# Editing an antibody Fv against the replication restart DNA helicase PriA

This site on PriA posed a mixed chemical problem. Its helices offered nonpolar side chains among charged ones, while the nearby strands and loops presented an aspartate, a tryptophan and exposed backbone. A binder had to cover the greasy parts while replacing the hydrogen bonds that polar groups lose when water is displaced.

Target: MKHCQWCDKQFKTDITYQIYCSPECRDMSTKEKIAARYIISRRQKRKGKDRNCKSCKEPLSIYNDETLCVKCNVNPSDVAKALKEIKDNLK

Starting Fv: VH: QVQLVESGGGVVRPGRSLRLSCAASGFLLVFFRMNWVRQAPGKGLEWVAYIRPFLGVAYYRDSVKGRFTISRDDSKNTLYLQMNSLRTEDTAVYYCARDRKIKLSSYYSYYYMDVWGLGTTVTVSS VL: DIVMTQSPLSLSVTPGEPASISCRSSQSLLYSDGKNALDWYLQKPGHSPQLLIYLASNRASGVPDRFSGSGSGTEYTLKISRVEAEDVGVYYCMQSFDPPYTFGQGTKLEIK

Co-folded model of the target and the binder:
């Protein structure tokens, strides 16, 4: 009995090197590894991992092309929604 | 410092929709498997769904499959739970939680939820 | 689905005394490499859950050594060697062996 390296479900096999319960799980695992290599490669090409928000000085996401973090780069309508939620929770 | 903060909870009638958010700081969501776990009032914990890192393939408990969608916006470093066709039994505090992965062997990896958010309350009532 | 059953559901302990919480699974959580896919969480009053123990016996970072986990297969135990006031809350075991992942019902620990 083994656990599938993709879906975590148990499966039976007599093949010692089999790690996926199905071709579909193997294919999804392969797609994930490809996506991982791409994302890691893009991060390494940026080199400068210590970009900080110009407002709050917190680190910026490697996928954020702005100079402000999501928190500091706010839309007024998003702020209004957040304030309404806070007011509603105080009741 | 690693932190998760949920928002988007509220009071809604059955059949309606809500979208929960989980803002992550101190780490990049794209590299981690992330979970939603809920807790009905006065009850225990119930695992809802997870989303895998990178490609973002998701898995759901049967009772929410087809109604709930877990997703991630990597540019905002934010996890989402879209909840459609809400039912009274979906009433709970919803937590997001980060998995840490360790490799046990060439055949097994193990995950455990090492960081939890603060929770956001969803109430579904007529 | 793997059913997780905790015992007792409630526990009152005098400060400084030991406490023991049992967790039973409806099927074995033992991997072929000898590891057990069981975690323990604590939810203190008014707080979100926090990890205590992973893989049945490994303490998470920052967890005091008065907490220990043991067991294998279908039977698991969390022990607190000397209960302190900060240990009050609800303790959950959880299996990560086979999806859907499932929790025990919880054990509420109170101070006498």
């Amino acid at each position: 009995m083994k656990h599938c390296q993709w879906c975590d479900k148990q499966f039976k096999t007599d093949i010692t090197y089999q790690i996926y319960c199905s071709p579909e799980c193997r294919d999804m695992s392969t797609k994930e590894k490809i996506a991982a290599r791409y994302i890691i490669s893009r991060r390494q090409k940026r080199k400068g991992k210590d970009r900080n928000c110009k407002s709050c000085k917190e680190p910026l996401s490697i996928y954020n092309d702005e100079t402000l973090c999501v928190k500091c780069n706010v839309n007024p309508s998003d702020v209004a929604k957040a304030l309404k939620e806070i007011k509603d929770n105080l009741k | 410092q690693v932190q998760l903060v949920e928002s988007g909870g509220g009071v809604v009638r059955p059949g309606r929709s809500l979208r929960l958010s989980c803002a992550a700081s101190g780490f990049l969501l794209v590299f981690f498997r992330m979970n939603w776990v809920r807790q009905a009032p006065g009850k225990g914990l119930e695992w809802v769904a997870y989303i895998r890192p990178f490609l973002g393939v998701a898995y759901y408990r049967d009772s929410v499959k087809g109604r709930f969608t877990i997703s991630r916006d990597d540019s905002k470093n934010t996890l989402y739970l879209q909840m459609n066709s809400l039912r009274t039994e979906d009433t709970a505090v919803y937590y997001c939680a980060r998995d840490r992965k360790i490799k046990l062997s060439s055949y097994y990896s193990y995950y455990y939820m090492d960081v939890w958010g603060l929770g956001t309350t969803v109430t579904v009532s007529s | 689905d793997i059913v997780m059953t905790q015992s007792p559901l409630s526990l009152s302990v005098t400060p400084g005394e030991p406490a023991s919480i049992s967790c039973r699974s409806s099927q074995s959580l033992l991997y072929s490499d000898g590891k057990n896919a069981l975690d323990w969480y604590l939810q203190k009053p008014g707080h979100s859950p926090q990890l205590l123990i992973y893989l049945a016996s490994n303490r998470a970072s920052g967890v005091p050594d008065r907490f220990s986990g043991s067991g294998s297969g279908t039977e698991y135990t969390l022990k607190i060697s000397r209960v302190e006031a900060e240990d009050v809350g609800v303790y959950y075991c959880m299996q990560s062996f086979d999806p859907p992942y499932t929790f025990g019902q919880g054990t509420k620990l109170e101070i006498k």

All structures and changes in binding here came from computation, not measurement. Numbering runs sequentially along each chain. Binder residues are marked heavy-chain or light-chain, and unmarked residues belong to PriA. Each candidate was built on the best design so far, and its edits were kept only where stated.

## Lysine in place of heavy-chain Leu28

The original leucine only grazed Arg43. With lysine there, predicted binding stayed put. The lysine lay against Tyr63 and formed a salt bridge with Asp65, which perhaps only repaid the cost of stripping water from the charges.

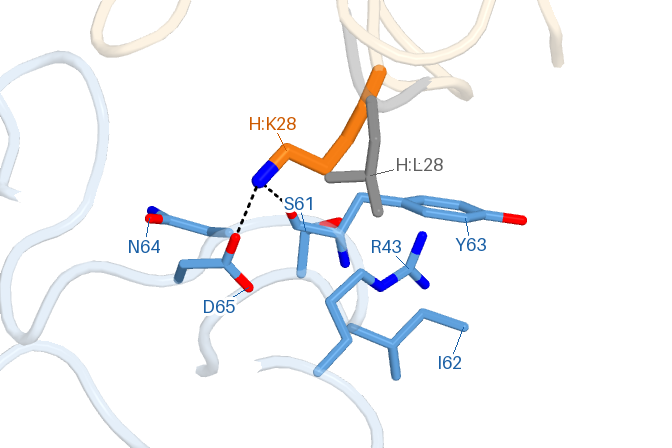
Lysine (orange) in place of heavy-chain Leu28 (gray), with target residues including Arg43, Tyr63 and Asp65 in blue. Throughout, dashed lines are the polar contacts of just the one model drawn; the text follows the consensus of the predictions, so the two can differ.

## Isoleucine in place of heavy-chain Tyr108

This CDR-H3 tyrosine rested on His3. Against the best design so far, isoleucine likely tied on predicted binding. It only brushed Gln5, but heavy-chain Tyr107 gained packing against Thr16 and Tyr17, and heavy-chain Ser109 hydrogen-bonded to Gln5. The neighbours may have compensated for the missing ring.

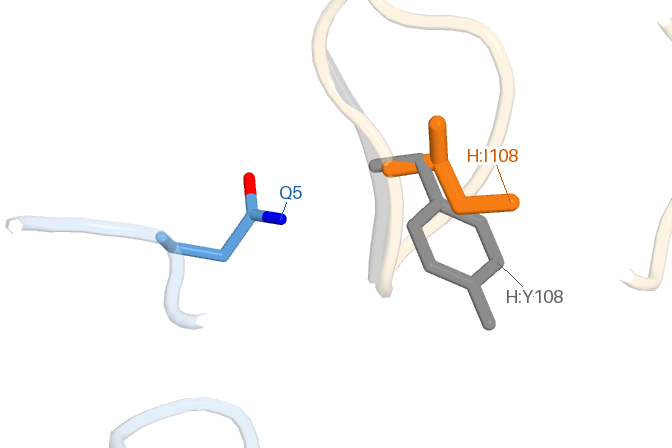
Isoleucine in place of heavy-chain Tyr108, near Gln5.

## Leucines in place of heavy-chain Phe54 and heavy-chain Val57

In CDR-H2, the phenylalanine covered helical Glu32, Ala36 and Ile39, and the valine touched Trp6. Once both leucines were introduced, binding was expected to weaken. No reliable pose emerged. Leucine preserves greasiness, so shape may have mattered at either position.

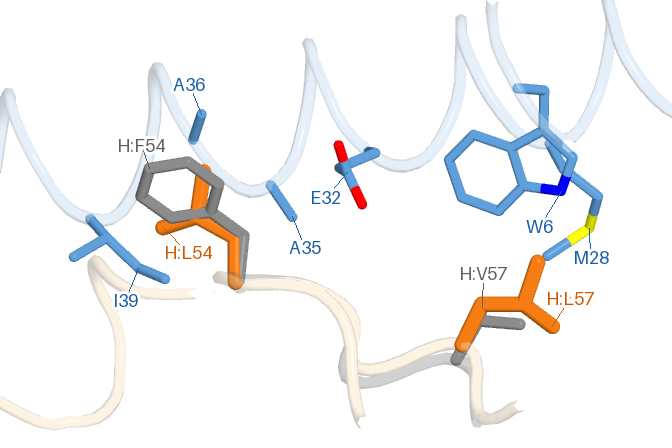
Leucines in place of heavy-chain Phe54 and heavy-chain Val57, overlaid on the earlier pose near Trp6, Glu32 and Ile39.

## Tryptophan in place of heavy-chain Val30, asparagine in place of light-chain Tyr31

The CDR-H1 valine contacted Ile39, and the CDR-L1 tyrosine contacted His3. For this pair, predicted binding went down. The pose was too uncertain to distinguish crowding by tryptophan from lost cover over His3.

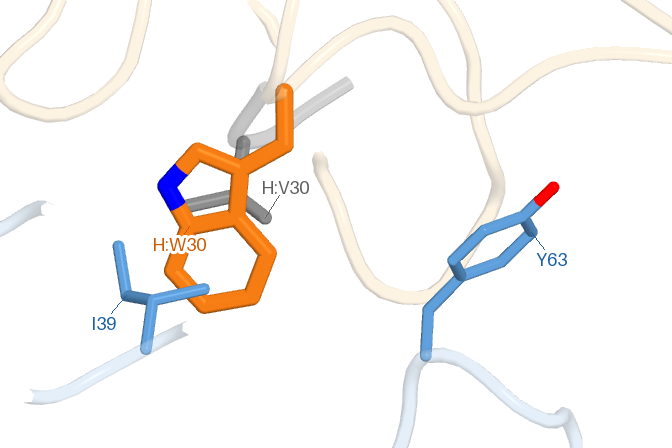
Tryptophan in place of heavy-chain Val30, with Ile39 and Tyr63.

## Asparagine in place of heavy-chain Pro53

This proline scarcely reached Glu32. Against the best design so far, asparagine likely lost on computed binding. There was no dependable pose to inspect, but proline restricts the backbone and may have held CDR-H2 in shape.

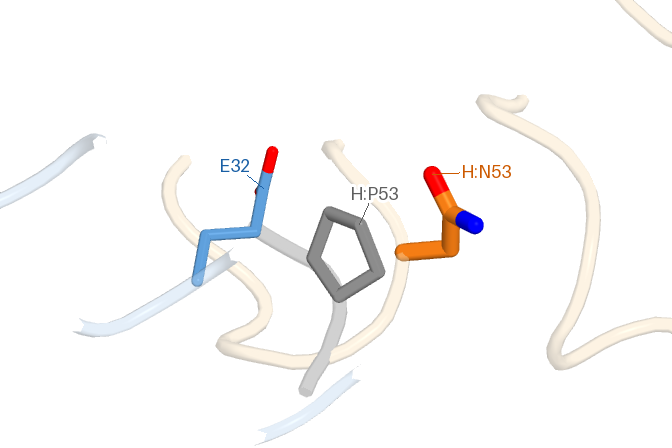
Asparagine in place of heavy-chain Pro53, near Glu32.

## Phenylalanine in place of heavy-chain Tyr107, leucine in place of light-chain Phe97

The tyrosine touched Ile19 and hydrogen-bonded to Thr16's backbone and, through its own backbone, to Gln5. The CDR-L3 phenylalanine lay against His3 and Gln10, its backbone bonding to His3. With both replaced, binding was predicted to stay about the same.

The new phenylalanine contacted Tyr17 and Ile19, and the leucine contacted His3. Neither retained the hydrogen bonds, suggesting that those added little net benefit.

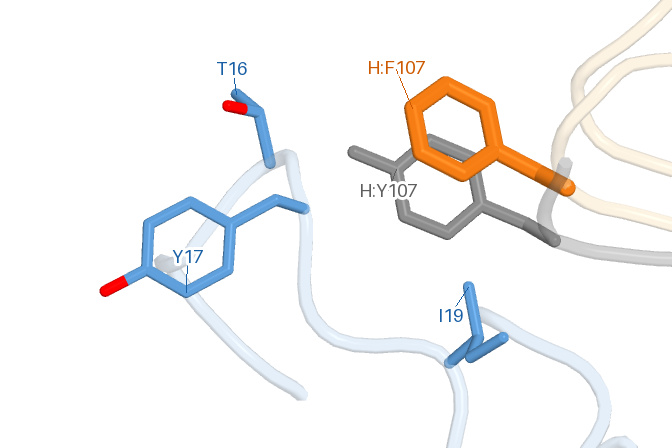
Phenylalanine in place of heavy-chain Tyr107, with Thr16, Tyr17 and Ile19.

## Glycine in place of heavy-chain Val30, aspartate in place of heavy-chain Ser106

The valine leaned on Ile39, while the CDR-H3 serine grazed Gln5. Modelled binding held level. In a shifted pose, glycine made no lasting contact and the aspartate's backbone hydrogen-bonded to Gln5, so loss and gain may have cancelled.

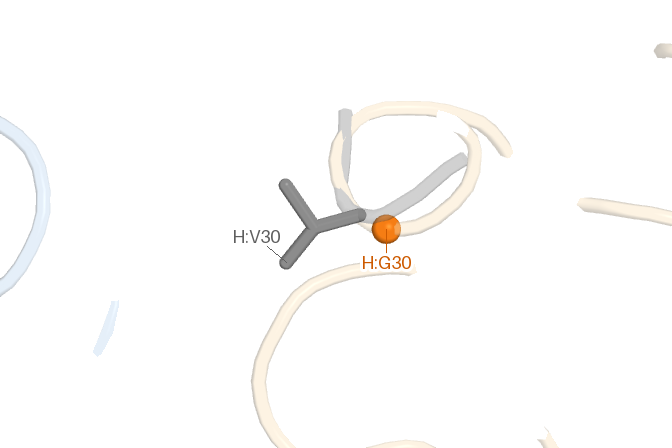
Glycine in place of heavy-chain Val30, with no target residue near enough to draw.

## Arginine in place of heavy-chain Phe54, valine in place of light-chain Phe97

The heavy-chain ring covered Glu32, Ala36 and Ile39, and the light-chain residue engaged His3 and Gln10. Against the best design so far, this candidate likely lost on predicted binding. It could not be placed reliably. Arginine's charge may suit the largely nonpolar helix patch poorly, although valine could also have contributed.

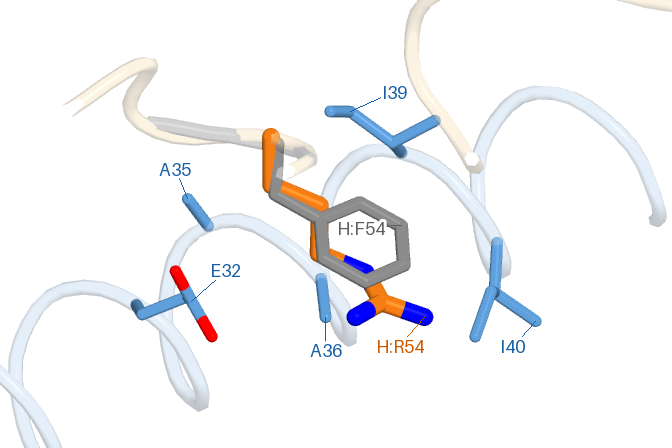
Arginine in place of heavy-chain Phe54, overlaid on the earlier pose near Glu32, Ala36 and Ile39.

## Lysine in place of heavy-chain Arg33, phenylalanine in place of light-chain Pro99

The CDR-H1 arginine formed a salt bridge with Asp8. The CDR-L3 proline also touched Asp8, and its backbone hydrogen-bonded to Lys9. With these edits introduced, binding was predicted to improve, and both were carried forward.

The lysine had no stable contact, whereas the phenylalanine lay against Asp8 and Lys9 and bonded backbone to backbone with Asp8. Replacing proline frees a backbone NH, which may suit an exposed strand, though neither edit was tested alone. Elsewhere, light-chain Gln27 gained a hydrogen bond to Gln10, and heavy-chain Arg52 lost its bond to Trp6's backbone.

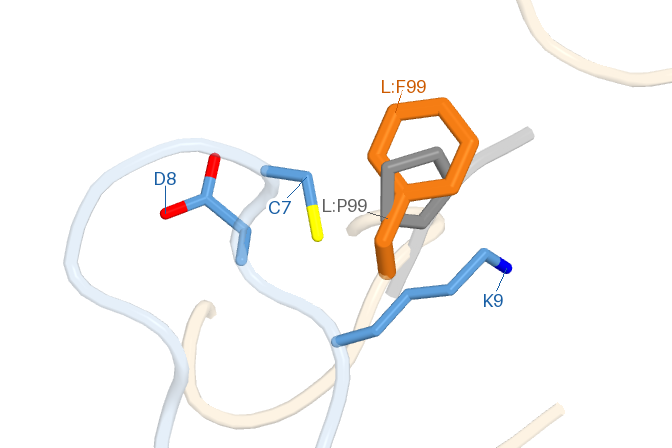
Phenylalanine in place of light-chain Pro99, with Cys7, Asp8 and Lys9.

## Asparagine in place of heavy-chain Tyr50, tyrosine in place of heavy-chain Arg52

In CDR-H2, the original tyrosine touched and hydrogen-bonded to Asp8, while the arginine lay on Trp6 and paired with Glu32. Here predicted binding fell sharply, leaving no trustworthy pose. Asparagine may be too short to reach Asp8, and tyrosine cannot replace a salt bridge.

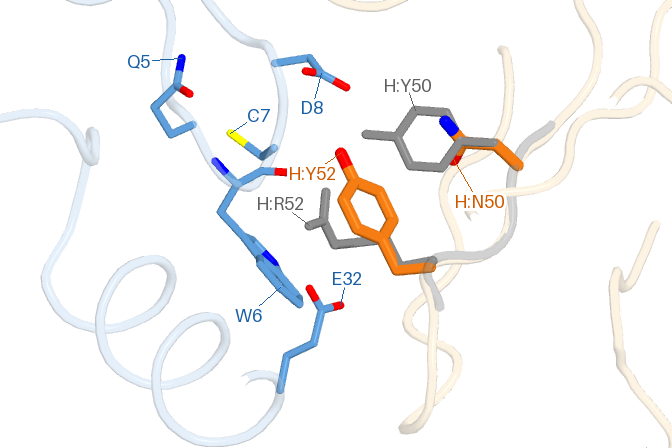
Asparagine in place of heavy-chain Tyr50 and tyrosine in place of heavy-chain Arg52, overlaid on the earlier pose near Trp6, Asp8 and Glu32.

## Phenylalanine in place of heavy-chain Tyr50, isoleucine in place of heavy-chain Tyr59

The first tyrosine hydrogen-bonded to Asp8; the second bonded to Trp6 and touched Cys7. Against the best design so far, the pair likely lost on modelled binding.

The pose moved, phenylalanine found no steady partner, and isoleucine only skimmed Cys7. Light-chain Phe99 also lost hold of Asp8. Both edits removed a hydroxyl, so either may have removed a positioning bond.

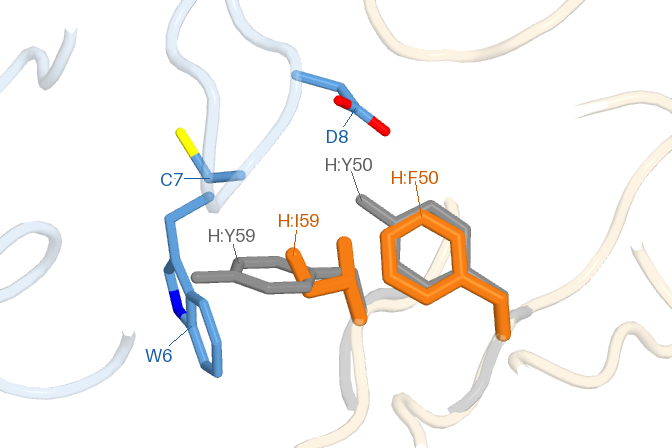
Phenylalanine in place of heavy-chain Tyr50 and isoleucine in place of heavy-chain Tyr59, with Trp6, Cys7 and Asp8.

## Histidines in place of heavy-chain Tyr110 and light-chain Phe97

The CDR-H3 tyrosine had no persistent target contact. The phenylalanine touched Gln10 and bonded through its backbone to His3. With both histidines introduced, binding was expected to improve, and they were kept. Contacts at both positions were unchanged, so they did not explain the gain.

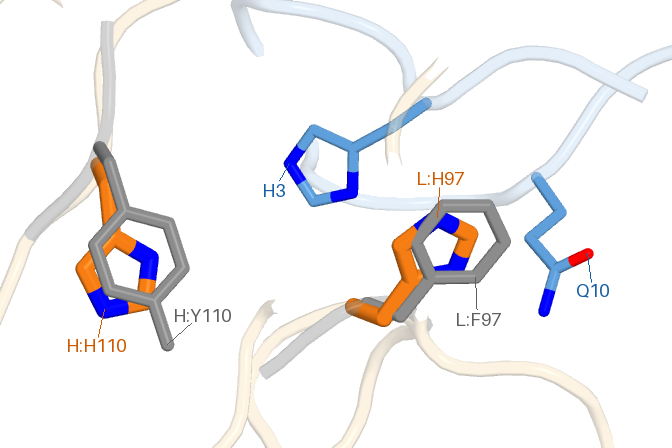
Histidines in place of light-chain Phe97 and heavy-chain Tyr110, with His3 and Gln10.

## Isoleucines in place of heavy-chain Leu28 and light-chain Phe99

The leucine now rested on Arg43 and Tyr63, while the phenylalanine covered Asp8 and Lys9 and bonded to Asp8's backbone. Predicted binding stayed about where it was. The isoleucines preserved all those contacts, suggesting that light-chain position 99 did not need an aromatic ring.

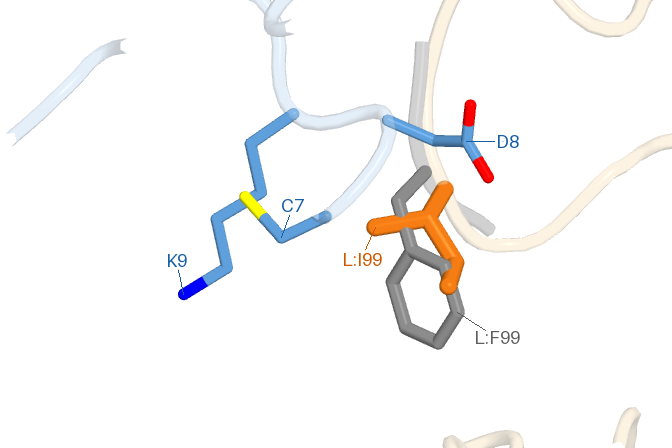
Isoleucine in place of light-chain Phe99, with Cys7, Asp8 and Lys9.

## Isoleucine in place of heavy-chain Val30

The valine still sat against Ile39. Compared with the best design so far, isoleucine likely won on predicted binding, and it was carried forward.

Isoleucine itself hardly touched Ile39. The pose shifted, bringing heavy-chain Phe31 onto Leu83 and Ile86 and heavy-chain Phe32 onto Ala82, while heavy-chain Leu28 left Tyr63. The benefit was probably indirect, with neighbouring rings burying more nonpolar helix surface.

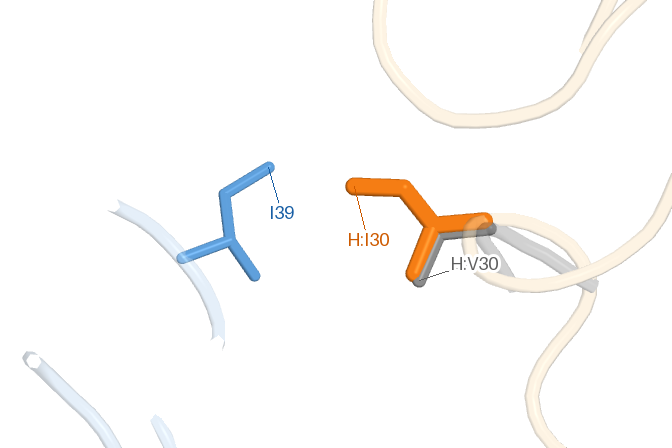
Isoleucine in place of heavy-chain Val30, near Ile39.

## Threonine in place of heavy-chain Leu28

In the new pose, this leucine contacted Val79. With threonine introduced, binding was predicted to remain similar. The pose moved again, putting threonine against Tyr63. Heavy-chain Phe31 traded Ile39, Leu83 and Ile86 for Arg43, and heavy-chain Ile30 settled on Ile39, perhaps an even exchange overall.

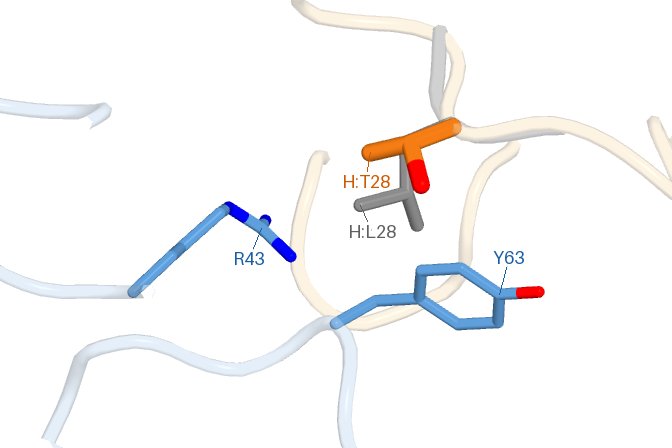
Threonine in place of heavy-chain Leu28, with Arg43 and Tyr63.

## Tyrosine in place of heavy-chain Leu28

The starting point was again leucine against Val79. With tyrosine, predicted binding dropped steeply. The ring contacted Cys72, Val74 and Pro76 and hydrogen-bonded to Val74's backbone, but the pose shifted and the neighbouring phenylalanines left Ala82, Leu83 and Ile86.

Accommodating the ring may have pulled CDR-H1 off that helix. Threonine had shed some of the same contacts without penalty, so this explanation is partial.

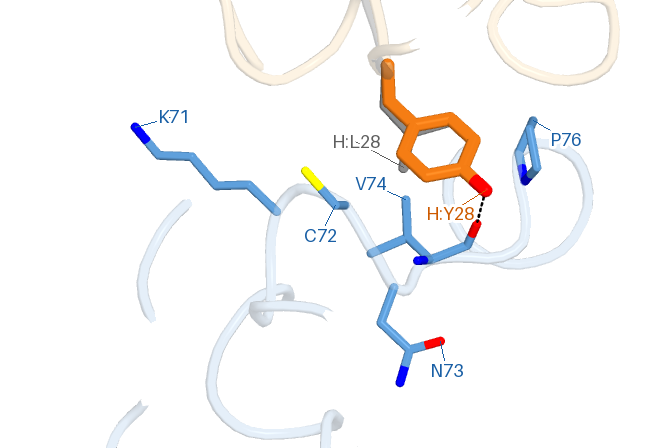
Tyrosine in place of heavy-chain Leu28, with Cys72, Val74 and Pro76.

## Asparagine in place of heavy-chain Tyr50, threonine in place of light-chain His97

The tyrosine touched and hydrogen-bonded to Asp8; the histidine contacted His3 and Gln10, bonding to the latter. Against the best design so far, this candidate likely lost heavily on computed binding.

Threonine kept the Gln10 bond, but asparagine made no stable contact, and the shifted pose cost CDR-H1 packing on Ile39, Ala82 and Ile86. Every candidate lacking heavy-chain Tyr50 had fared worse, which implicates it, though each carried another edit.

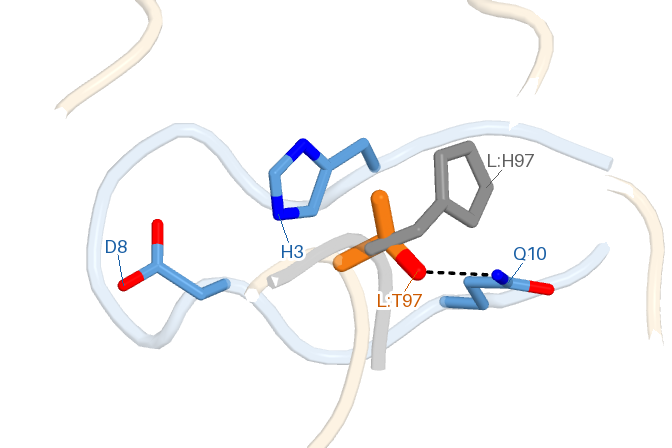
Threonine in place of light-chain His97, with His3, Asp8 and Gln10.

## Glutamate in place of light-chain Asp98

This CDR-L3 aspartate sat against Gln10 and hydrogen-bonded to its backbone. With glutamate introduced, binding was expected to weaken. It only brushed His3, Asp8 and Gln10, and light-chain Phe99 lost its packing on Lys9. Since the charge was unchanged, the extra methylene probably spoiled the hydrogen-bond geometry.

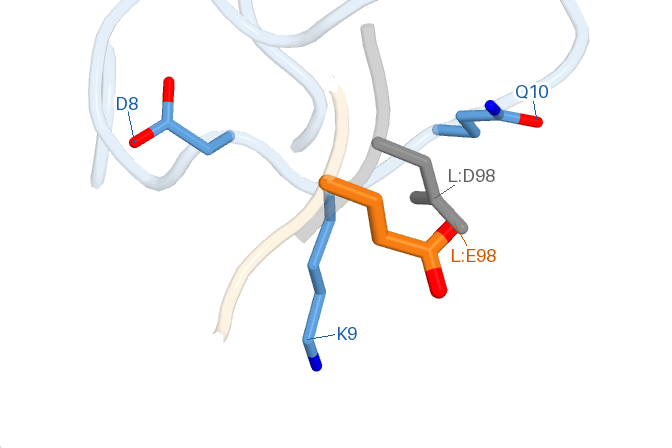
Glutamate in place of light-chain Asp98, with Asp8, Lys9 and Gln10.

## The resulting design

The best design overall had lysine in place of heavy-chain Arg33, isoleucine in place of heavy-chain Val30, phenylalanine in place of light-chain Pro99, and histidines in place of heavy-chain Tyr110 and light-chain Phe97. Its predicted binding was far better than the starting Fv's, with moderate confidence in the modelled interface.

Final Fv: VH: QVQLVESGGGVVRPGRSLRLSCAASGFLLIFFKMNWVRQAPGKGLEWVAYIRPFLGVAYYRDSVKGRFTISRDDSKNTLYLQMNSLRTEDTAVYYCARDRKIKLSSYYSHYYMDVWGLGTTVTVSS VL: DIVMTQSPLSLSVTPGEPASISCRSSQSLLYSDGKNALDWYLQKPGHSPQLLIYLASNRASGVPDRFSGSGSGTEYTLKISRVEAEDVGVYYCMQSHDFPYTFGQGTKLEIK

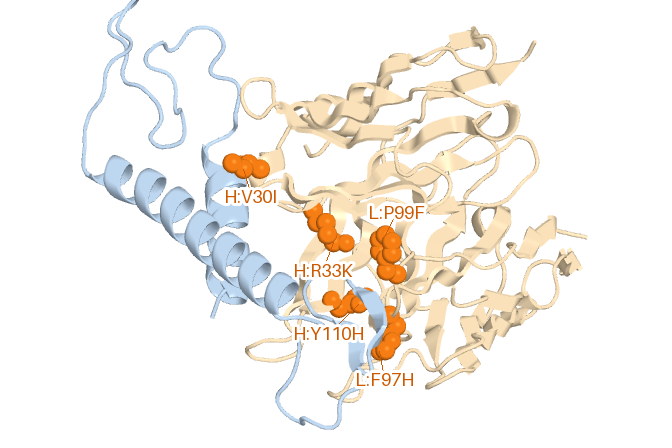
The final complex, with PriA pale blue, the binder pale orange and the changed side chains as orange spheres.

## What this target wants from a binder

On the helices, the predictions favored aromatic cover: heavy-chain Phe31 and heavy-chain Phe54 over Ile39 and Ile86, and heavy-chain Phe32 over Ala82. Isoleucine at heavy-chain position 30 appeared to support that arrangement. Nearby acids were met by arginines, with heavy-chain Arg52 at Glu32 and heavy-chain Arg100 at Glu85.

Around the strands, they favored well-placed hydrogen bonds: heavy-chain Tyr50 and light-chain Tyr101 to Asp8, heavy-chain Tyr59 to Trp6, and light-chain His97 and the short light-chain Asp98 to Gln10. At light-chain position 99, phenylalanine or isoleucine supplied packing and a backbone bond to Asp8.

Heavy-chain positions 107 and 108 tolerated the nonpolar replacements tried, and heavy-chain position 28 accepted lysine, isoleucine or threonine. The predictions argued against tyrosine at that last position, against lengthening light-chain Asp98, and against disturbing CDR-H2, where every candidate carrying an edit fared worse.